# Designing an antibody Fv against a thioredoxin domain

The target is a thioredoxin domain-containing protein from Filobasidiaceae.

Target sequence: MSPFRHAFQTATNASKIGARRLHASARTLEYYPAVDAKTFTKQVENGSGIVLVDFYATWCNPCKMLTPILKKVAEQKNVDLVTVDVDENSEIAAKYQIRAMPTVIAFKDGKQVNQFMGALPEPHVKKFVEGL

Starting Fv, numbered sequentially along each chain: VH: QVQLQQPGTELVNPGASLKMSCKTSGYTFTKYLMHWVKQTPGQGLEWIGAIFPGIGSTSYSQKFKGKATLTTDTSSSTAYMQLSSLTSEDSAVYYCARNDLTTMDYWGQGTSVTVSS VL: QIVLTQSPSSLAVSVGEKVTLSCKSSQSLYDSEVGLNYLAWYQQKSGRSPKLLLHWASTRNSGVPDRFTGSGSGTDFTLTISSVKAEDLAVYYCQQFFDDEKTFGGGTKLEIK

Computed backbone of the complex, before any changes:
């Protein structure tokens, strides 16, 4: 079966960048950087399967530490990753009561199932995802 | 606000096991990583390991694998460290420390352990 | 594991003097992808637990006075106290969080004459 491929890039607020499918299996791995509210609703709240949501700010040093870890682990565990700039998405941040950065919320079939705060080390991020 | 409470002193016999507590308050226990650190006059500060109470995942310094076991009781917001097969080299002050957003920001007051012969 | 070497092991200074403490790492603590140095500094006063002063080599933790500054990158790091106060009597530790196995330096004891 042929996988689809979409390129994904960080750094654009509210932009819609086509998702890149990175694996030859039937399942599509999706990375959605710096999403707007429409993409968040589609891919997270109305999504299926496991989606990690990384709430960050561009001035946040522990966020910069955590994001590469999340990208690596999401790829290794074949789960979707969405990143949300809290300064560009204050309504989403308020809805999920984001009070510290970084905050990572795991969604399963559109529902919150777990979360952590701060720059969690990679071994613990791996176990966090494995327990989903 | 954030507090990590540890017992002050423990006197124990060689060969025994000791389980020490770190009772937390003022934050959501299950959402933050907890570190344990050993301090001796000769070797200073040594990282023992960490536990994430949200899922119970652990990591250990190679030196302390087989010596220390980290657990939690989420219902009481308490982290535990058990030390096995105590010797005089285990005499030290042991700290718990919460990993805030970056590293060890909030520390307990420490438990002073003396292993007597 | 990453070894941190602090120097001097101890020093004594008068109130108001400038103090420079060294921390050298056995390998680089700079992550070029992230653009940050994974080093923290702690202050420990006698009979108390360590207190976080700086992280990412140069960023002061909340509530830390401006007289504490961190500098350096890669393998060589410095903690500077621009004008020492009597309350700065402590041992100062560096700590790396680049590796999963965290390590601390041996500490520098600062005494006030």
């Amino acid at each position: 079966m042929s996988p689809f491929r979409h390129a994904f890039q960080t750094a654009t607020n509210a932009s819609k960048i086509g998702a890149r499918r990175l694996h030859a299996s039937a399942r599509t791995l999706e990375y959605y950087p710096a999403v707007d509210a429409k993409t968040f609703t589609k891919q997270v709240e109305n999504g299926s399967g496991i989606v990690l949501v990384d709430f960050y700010a561009t001035w946040c040093n522990p966020c910069k530490m955590l994001t590469p870890i999340l990208k690596k682990v999401a790829e290794q565990k074949n789960v979707d990753l969405v990143t949300v700039d809290v300064d560009e998405n204050s309504e989403i941040a308020a809805k999920y009561q984001i009070r510290a950065m970084p905050t990572v919320i795991a969604f399963k079939d559109g529902k919150q199932v777990n979360q952590f705060m701060g720059a969690l080390p990679e071994p613990h991020v791996k176990k966090f995802v494995e327990g989903l | 606000q954030v507090q990590l409470q540890q017992p002050g002193t423990e006197l124990v016999n060689p060969g025994a096991s000791l389980k020490m507590s770190c009772k937390t308050s003022g934050y959501t226990f299950t959402k933050y990583l907890m570190h344990w650190v050993k301090q001796t006059p000769g070797q200073g500060l040594e990282w023992i390991g960490a536990i994430f109470p949200g899922i119970g995942s652990t990591s250990y310094s190679q030196k302390f694998k087989g010596k220390a076991t980290l657990t939690t009781d989420t219902s009481s917001s308490t982290a535990y460290m058990q030390l096995s097969s105590l010797t005089s080299e285990d005499s030290a002050v042991y700290y718990c420390a919460r990993n805030d957003l970056t590293t060890m920001d909030y520390w307990g007051q420490g438990t002073s352990v003396t292993v007597s012969s | 594991q990453i070894v941190l070497t602090q120097s001097p092991s101890s020093l004594a200074v008068s109130v108001g003097e400038k103090v420079t403490l060294s921390c050298k790492s056995s390998q680089s603590l700079y992550d070029s992808e992230v653009g940050l140095n994974y080093l923290a500094w702690y202050q420990q006063k006698s009979g108390r637990s360590p207190k976080l002063l700086l992280h990412w080599a140069s960023t002061r933790n909340s509530g830390v006075p401006d007289r504490f500054t961190g500098s350096g990158s890669g393998t060589d790091f410095t903690l500077t106290i621009s004008s020492v106060k009597a309350e700065d009597l402590a041992v100062y530790y560096c700590q790396q969080f680049f590796d999963d196995e965290k390590t601390f330096g041996g500490g520098t004891k600062l005494e006030i004459k």

All structures and binding effects here are computed rather than measured, and may be mistaken.

## The nonpolar centre and CDR-L1

What does heavy-chain L33I/L101G do together with light-chain Y38F? The variant is predicted to bind far more weakly than the start, which stays the incumbent. Originally, heavy-chain L33 rests on target L120, P121 and H124, heavy-chain L101 on target A100 and M101, and light-chain Y38 on target M65. The variant cannot be placed reliably, so reshaped packing and a more flexible CDR-H3 are only possible causes.

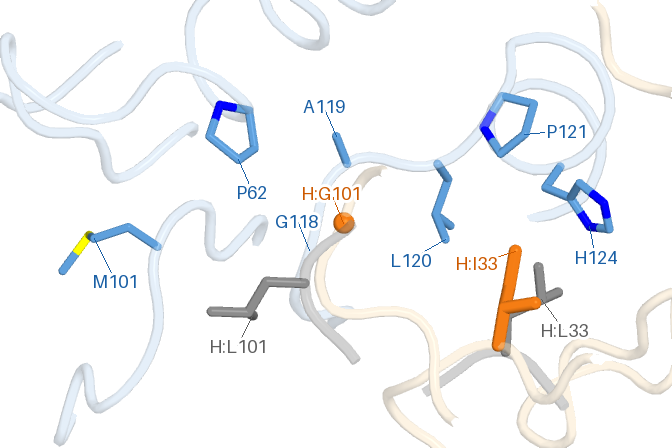
Heavy-chain L33I/L101G near target M101, A119, L120 and H124, with old side chains gray, new ones orange and target residues blue. These views use one predicted model apiece and draw its polar contacts as dashes; the discussion ignores those that don't recur across predictions.

How does heavy-chain A50S fare with light-chain V34D? The pair is computed to be strongly unfavorable. Heavy-chain A50 only grazes target H124, while light-chain V34 lies against target K64 and M65. No dependable structure emerges. Aspartate might suit the lysine, but burying its charge beside methionine could be costly.

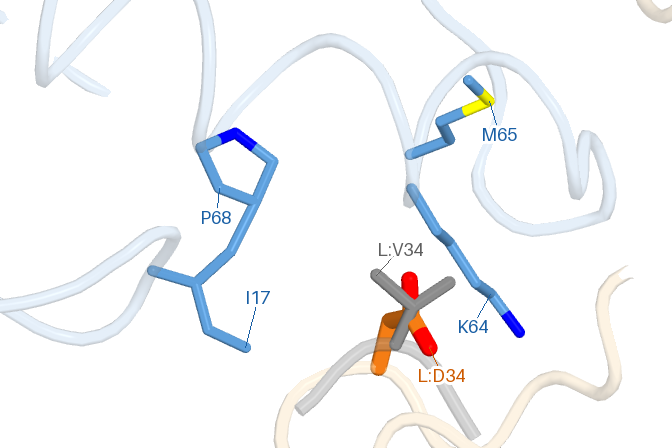
Light-chain V34D beside target K64, M65 and P68.

What follows from heavy-chain L33Y with light-chain Y38L? The modelled interaction gets much weaker, and the binding geometry becomes uncertain. Tyrosine may crowd the leucine's site on target L120, P121 and H124, while the light-chain edit takes an aromatic ring away from target M65. Either could be responsible.

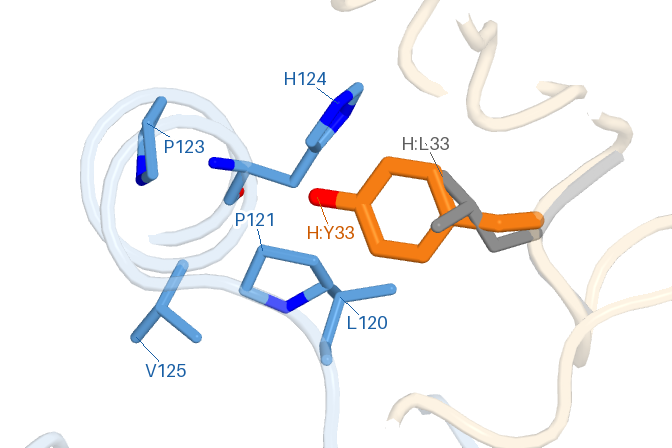
Heavy-chain L33Y laid onto the incumbent's pose, near target L120, P121 and H124.

## CDR-H3, CDR-H1 and the target strand

What happens with heavy-chain N99L alone? This edit is expected to enhance affinity, and the variant becomes the incumbent. Both side chains merely brush target A119, and heavy-chain L101 loses its contact with target A100, so the contacts do not explain the gain.

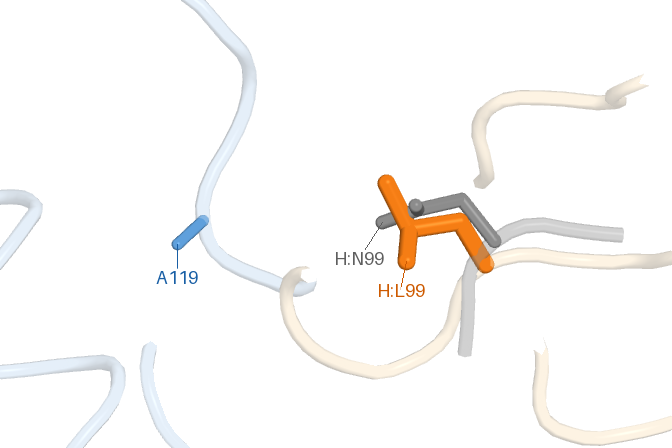
Heavy-chain N99L next to target A119.

How does the new incumbent respond to heavy-chain Y32T with light-chain L36K? The modelled interface deteriorates sharply, and both edits are dropped. Heavy-chain Y32 had covered target M117, and light-chain L36 had leaned on target N61 and K64. Threonine offers less surface, and lysine could repel target K64, but there is no trustworthy structure to check either idea.

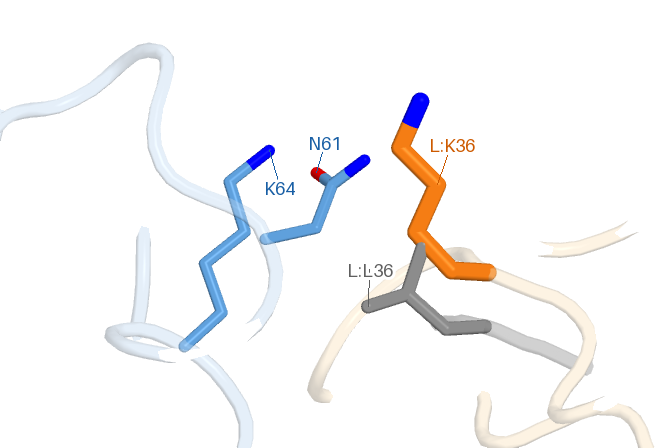
Light-chain L36K beside target N61 and K64.

What about heavy-chain L99R? It is expected to reduce affinity greatly, so leucine stays. The leucine sits at the edge of target A119, whereas the arginine variant has no well-defined placement. A long, charged side chain probably fits poorly beside this largely nonpolar target loop.

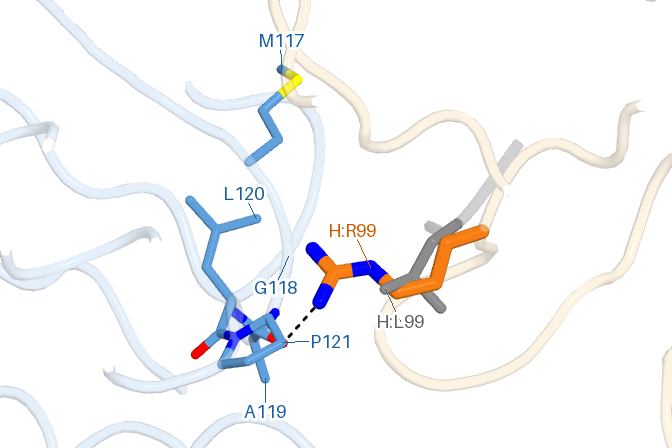
Heavy-chain L99R along the target segment from M117 to P121.

What comes of heavy-chain K31L/I55V with light-chain D31N? This design is predicted to bind more tightly, and all three edits carry forward. Heavy-chain L31 gives up the lysine's hydrogen bond to target Q115, but still lies on Q115 and M117 and keeps the backbone hydrogen bond with M117. Heavy-chain V55 meets target K127 and F128 as isoleucine did, and light-chain position 31 has no lasting target contact in either form.

Elsewhere, heavy-chain F52 now reaches target H124, and light-chain V34 reaches target P68. The fit may be closer overall, though no single edit can take the credit.

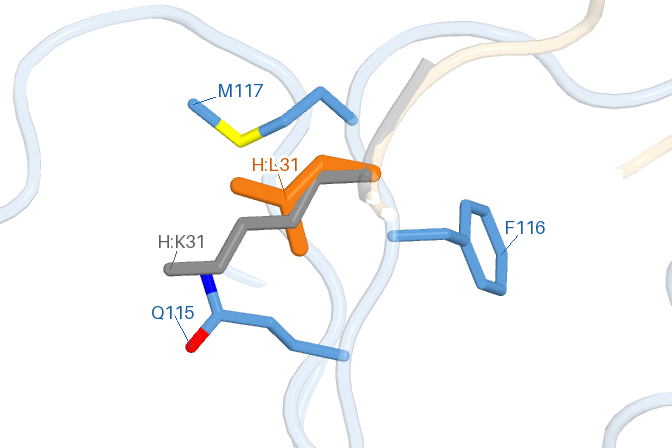
Heavy-chain K31L against target Q115, F116 and M117.

What does heavy-chain L99Q/L101S do in CDR-H3? The modelled interface improves, making this the incumbent. Where leucine hardly reached, heavy-chain Q99 forms a hydrogen bond to the backbone of target A119. Heavy-chain S101 sheds the leucine's contacts with target M101 and G118, while retaining contact with P62 and the backbone hydrogen bond with A119. Light-chain V34 also leaves target P68. Satisfying a backbone polar group may outweigh the lost packing, although the two edits are not tested separately.

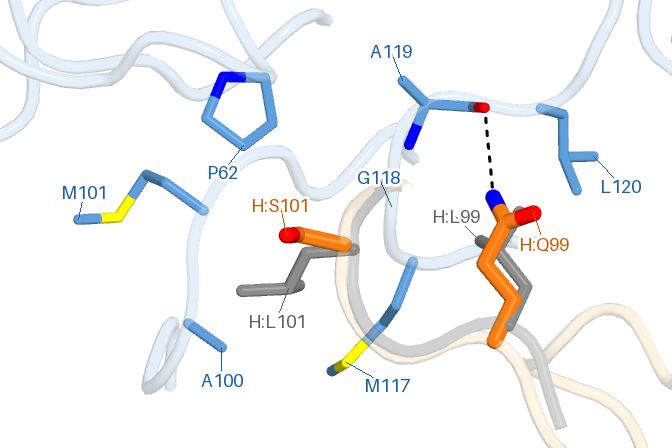
Heavy-chain L99Q/L101S near target P62, M101, G118 and A119.

## The loops facing the target helices

How does heavy-chain V55I/S57L fare? It is computed to be highly unfavorable, yields no reliable complex and is set aside. In the incumbent, heavy-chain S57 hydrogen-bonds to target H124 and nestles against H124 and K127. Isoleucine at heavy-chain 55 sat on target K127 and F128 in earlier designs, so suspicion falls mainly on exchanging serine's small polar side chain for leucine.

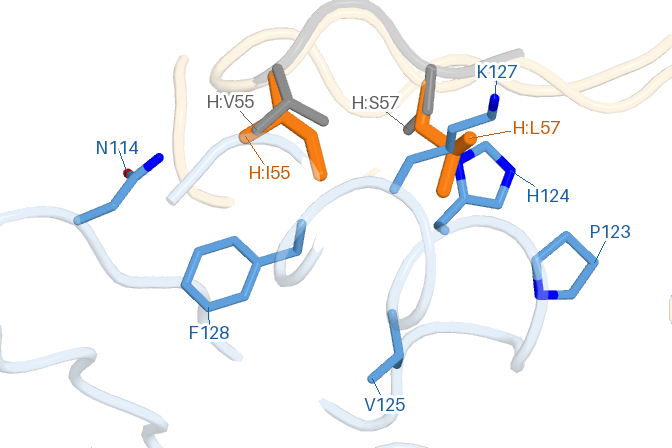
Heavy-chain V55I/S57L superimposed on the incumbent's pose, near target H124, K127 and F128.

What is the effect of heavy-chain L33W/S57R/Q99V? The variant is predicted to bind much more weakly, and the incumbent stands. Tryptophan adds bulk at the site on target L120 and P121, arginine replaces the serine bonded to target H124, and valine cannot reproduce glutamine's hydrogen bond to target A119. With the arrangement unresolved, any of these could matter.

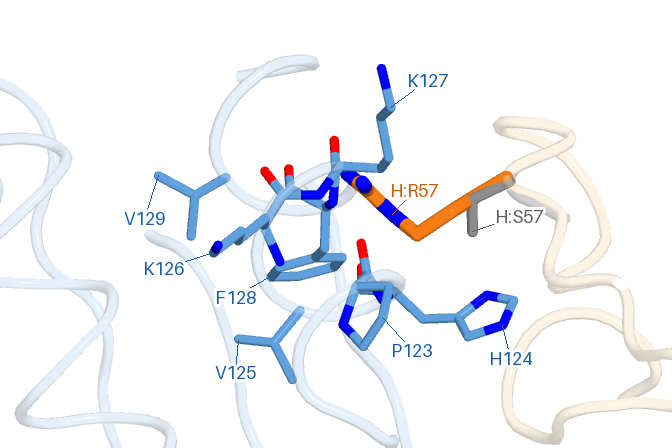
Heavy-chain S57R laid onto the incumbent's pose, beside target H124, K127 and F128.

What does light-chain Y38W change? The modelled interaction gets weaker, so tyrosine is retained. Either ring lies against target M65, but with tryptophan, light-chain L36 loses touch with target K64. The larger ring may nudge CDR-L1 out of position without finding a new partner.

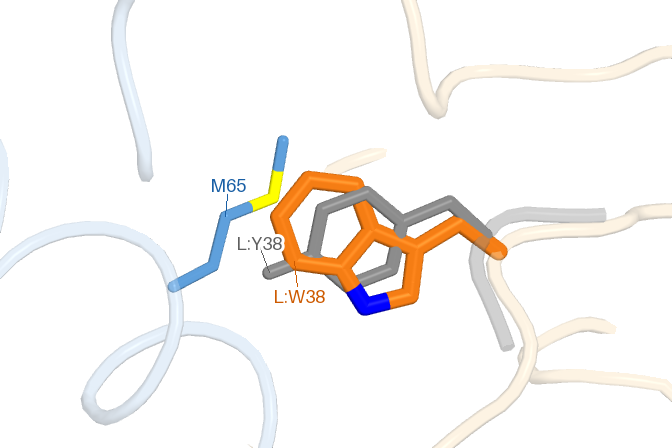
Light-chain Y38W against target M65.

How does heavy-chain A50T/S59H turn out? It is expected to reduce affinity substantially and is not kept. Heavy-chain T50 gains a hydrogen bond to target H124, which alanine only skimmed. However, heavy-chain H59 loses serine's hydrogen bond and close fit to H124, and just brushes target P123 and H124. A new bond to the same histidine apparently does not make up for the original arrangement.

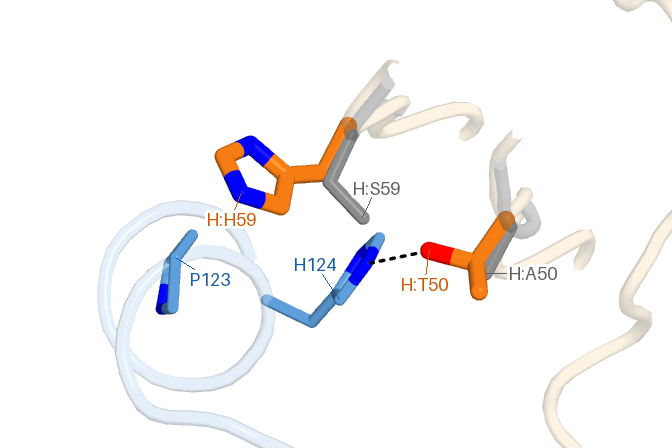
Heavy-chain A50T/S59H beside target P123 and H124.

## The backbone contacts of CDR-H1 and CDR-H3

What if heavy-chain L31K/V55I/S101L restores three starting residues? The combination is computed to be unfavorable, leaving the incumbent in place. Heavy-chain positions 31 and 55 keep their partners. Heavy-chain L101 adds contacts with target A100, M101 and G118, and light-chain V34 regains target P68, but heavy-chain T102 comes away from target P62. Broader contact is thus no guarantee of tighter predicted binding, and heavy-chain Q99, which remains, seems not to be the sole source of the earlier gains.

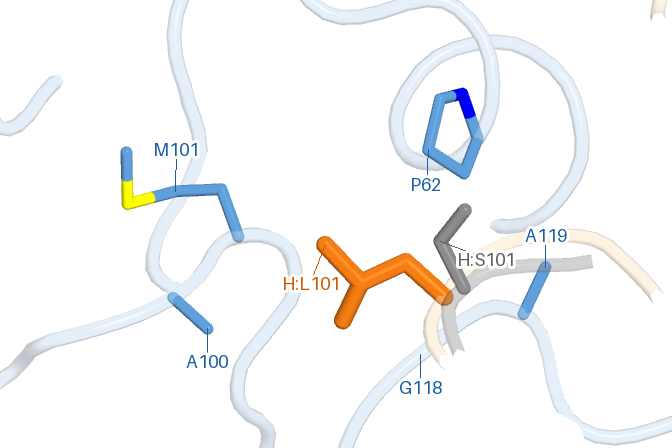
Heavy-chain S101L among target P62, A100, M101, G118 and A119.

What results from heavy-chain L31D/S101V with light-chain K102Q? The modelled interface deteriorates markedly, and the edits are discarded. Heavy-chain D31 adds a hydrogen bond to target Q115, and heavy-chain V101 preserves serine's contacts. Light-chain Q102 loses lysine's faint touch on target P121. Packing also disappears between heavy-chain S59 and target H124, and between light-chain L36 and target K64. Those losses, or the cost of stripping water from aspartate beside target M117, may contribute.

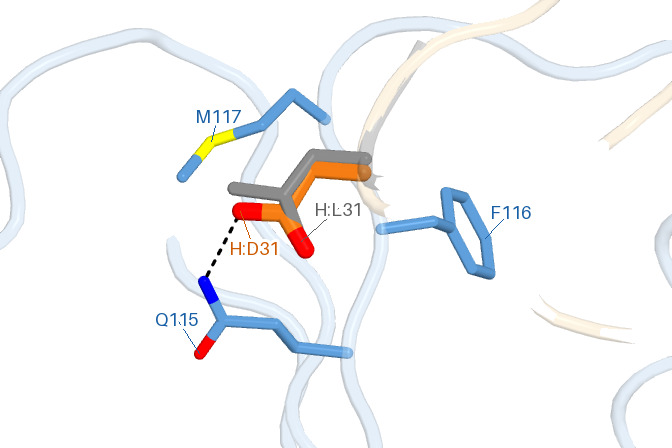
Heavy-chain L31D against target Q115, F116 and M117.

## CDR-H2 around target F116 and H124

What does the added hydroxyl of heavy-chain F52Y do? The modelled interaction gets far weaker, so phenylalanine stays. Tyrosine keeps the contacts with target F116 and L120, also lies against H124 and F128, and hydrogen-bonds to the backbone of Q115. Light-chain V34 picks up target P68, while heavy-chain S59 loses its packing against target H124. These contacts do not readily explain so large a drop, though the hydroxyl may strain a snug, mostly nonpolar site.

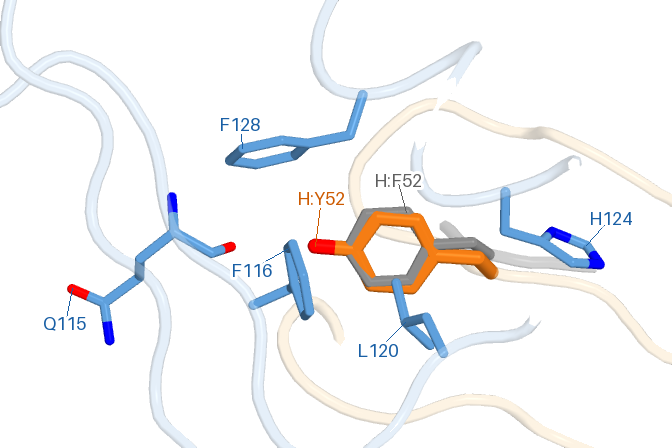
Heavy-chain F52Y among target Q115, F116, L120, H124 and F128.

How does heavy-chain S57R fare with light-chain D100K/K102R? This trial's variant is predicted to bind far more weakly and is not carried forward. In the incumbent, heavy-chain S57 bonds to target H124, light-chain D100 rests on target P123, and light-chain K102 grazes target P121. No credible placement is found for the variant. Extra bulk and positive charge near the helix bearing target K127 are plausible causes.

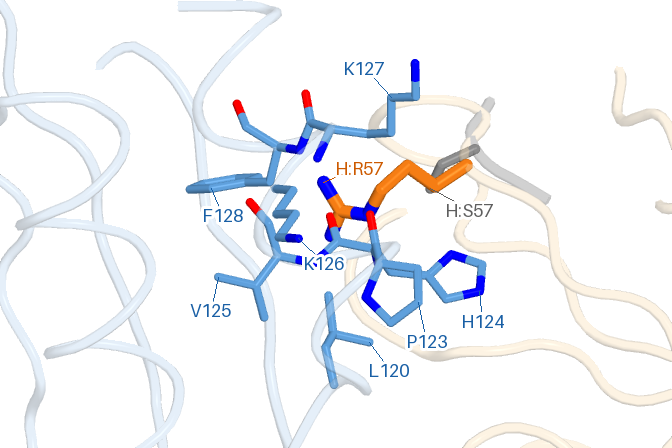
Heavy-chain S57R overlaid on the incumbent's pose, near target P123, H124 and K127.

And what of heavy-chain S57T alone? It is computed to be very unfavorable, so serine remains. Threonine still hydrogen-bonds to target H124 and touches K127, but loses serine's backbone hydrogen bond and packing with H124. Heavy-chain V55 also slips off target K127, and heavy-chain L31 no longer packs against target M117. One extra methyl group appears enough to shift the fit well beyond its own position.

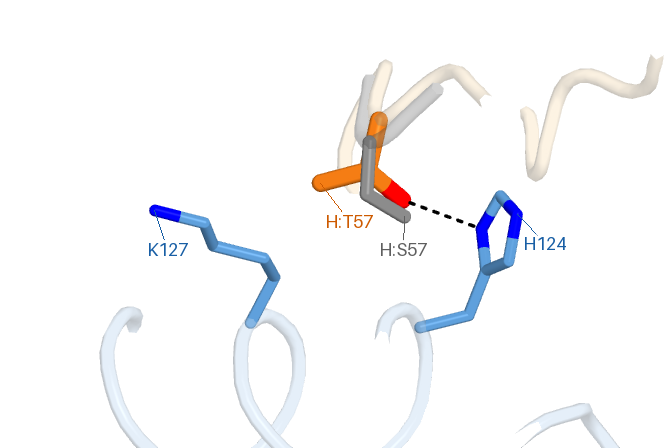
Heavy-chain S57T beside target H124 and K127.

## The whole interface

The best design overall carries heavy-chain K31L/I55V/N99Q/L101S and light-chain D31N. It is predicted to bind much more tightly than the start.

Final Fv: VH: QVQLQQPGTELVNPGASLKMSCKTSGYTFTLYLMHWVKQTPGQGLEWIGAIFPGVGSTSYSQKFKGKATLTTDTSSSTAYMQLSSLTSEDSAVYYCARQDSTTMDYWGQGTSVTVSS VL: QIVLTQSPSSLAVSVGEKVTLSCKSSQSLYNSEVGLNYLAWYQQKSGRSPKLLLHWASTRNSGVPDRFTGSGSGTDFTLTISSVKAEDLAVYYCQQFFDDEKTFGGGTKLEIK

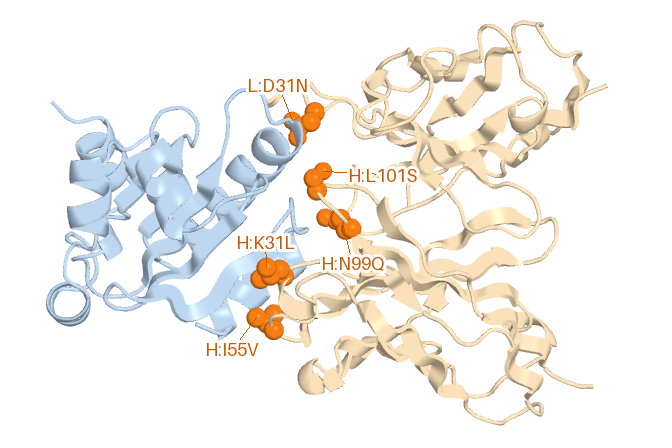
The final complex, with the target pale blue, the binder pale orange and side chains that differ from the start as orange spheres.

The predictions favor a binder that covers the target's nonpolar stretch from F116 to P121 while pairing with its backbone. Heavy-chain L31 and Y32 cover target M117, and heavy-chain L33 and F52 meet around target L120, with phenylalanine clearly preferred to tyrosine at 52. Heavy-chain positions 31 and 101 bond through their backbones to target M117 and A119, respectively. At heavy-chain 99, uncharged glutamine reaching the target backbone is favored, in combination with a small serine at 101.

At target H124, the predictions favor small polar side chains, namely heavy-chain S57 and, on less direct evidence, S59, with heavy-chain V55 against target K127 and F128. The target helix from N61 to M65 is covered by nonpolar and aromatic light-chain residues: V34, L36, Y38, W56 and F97.

Single edits argue for avoiding tyrosine at heavy-chain 52, threonine at heavy-chain 57, arginine at heavy-chain 99 and tryptophan at light-chain 38. Combined edits also caution against large rings at heavy-chain 33, bulk at heavy-chain 57 or 59, and charges at light-chain 34 or 36. An added hydrogen bond is not expected to help if it disturbs the close fit around target H124.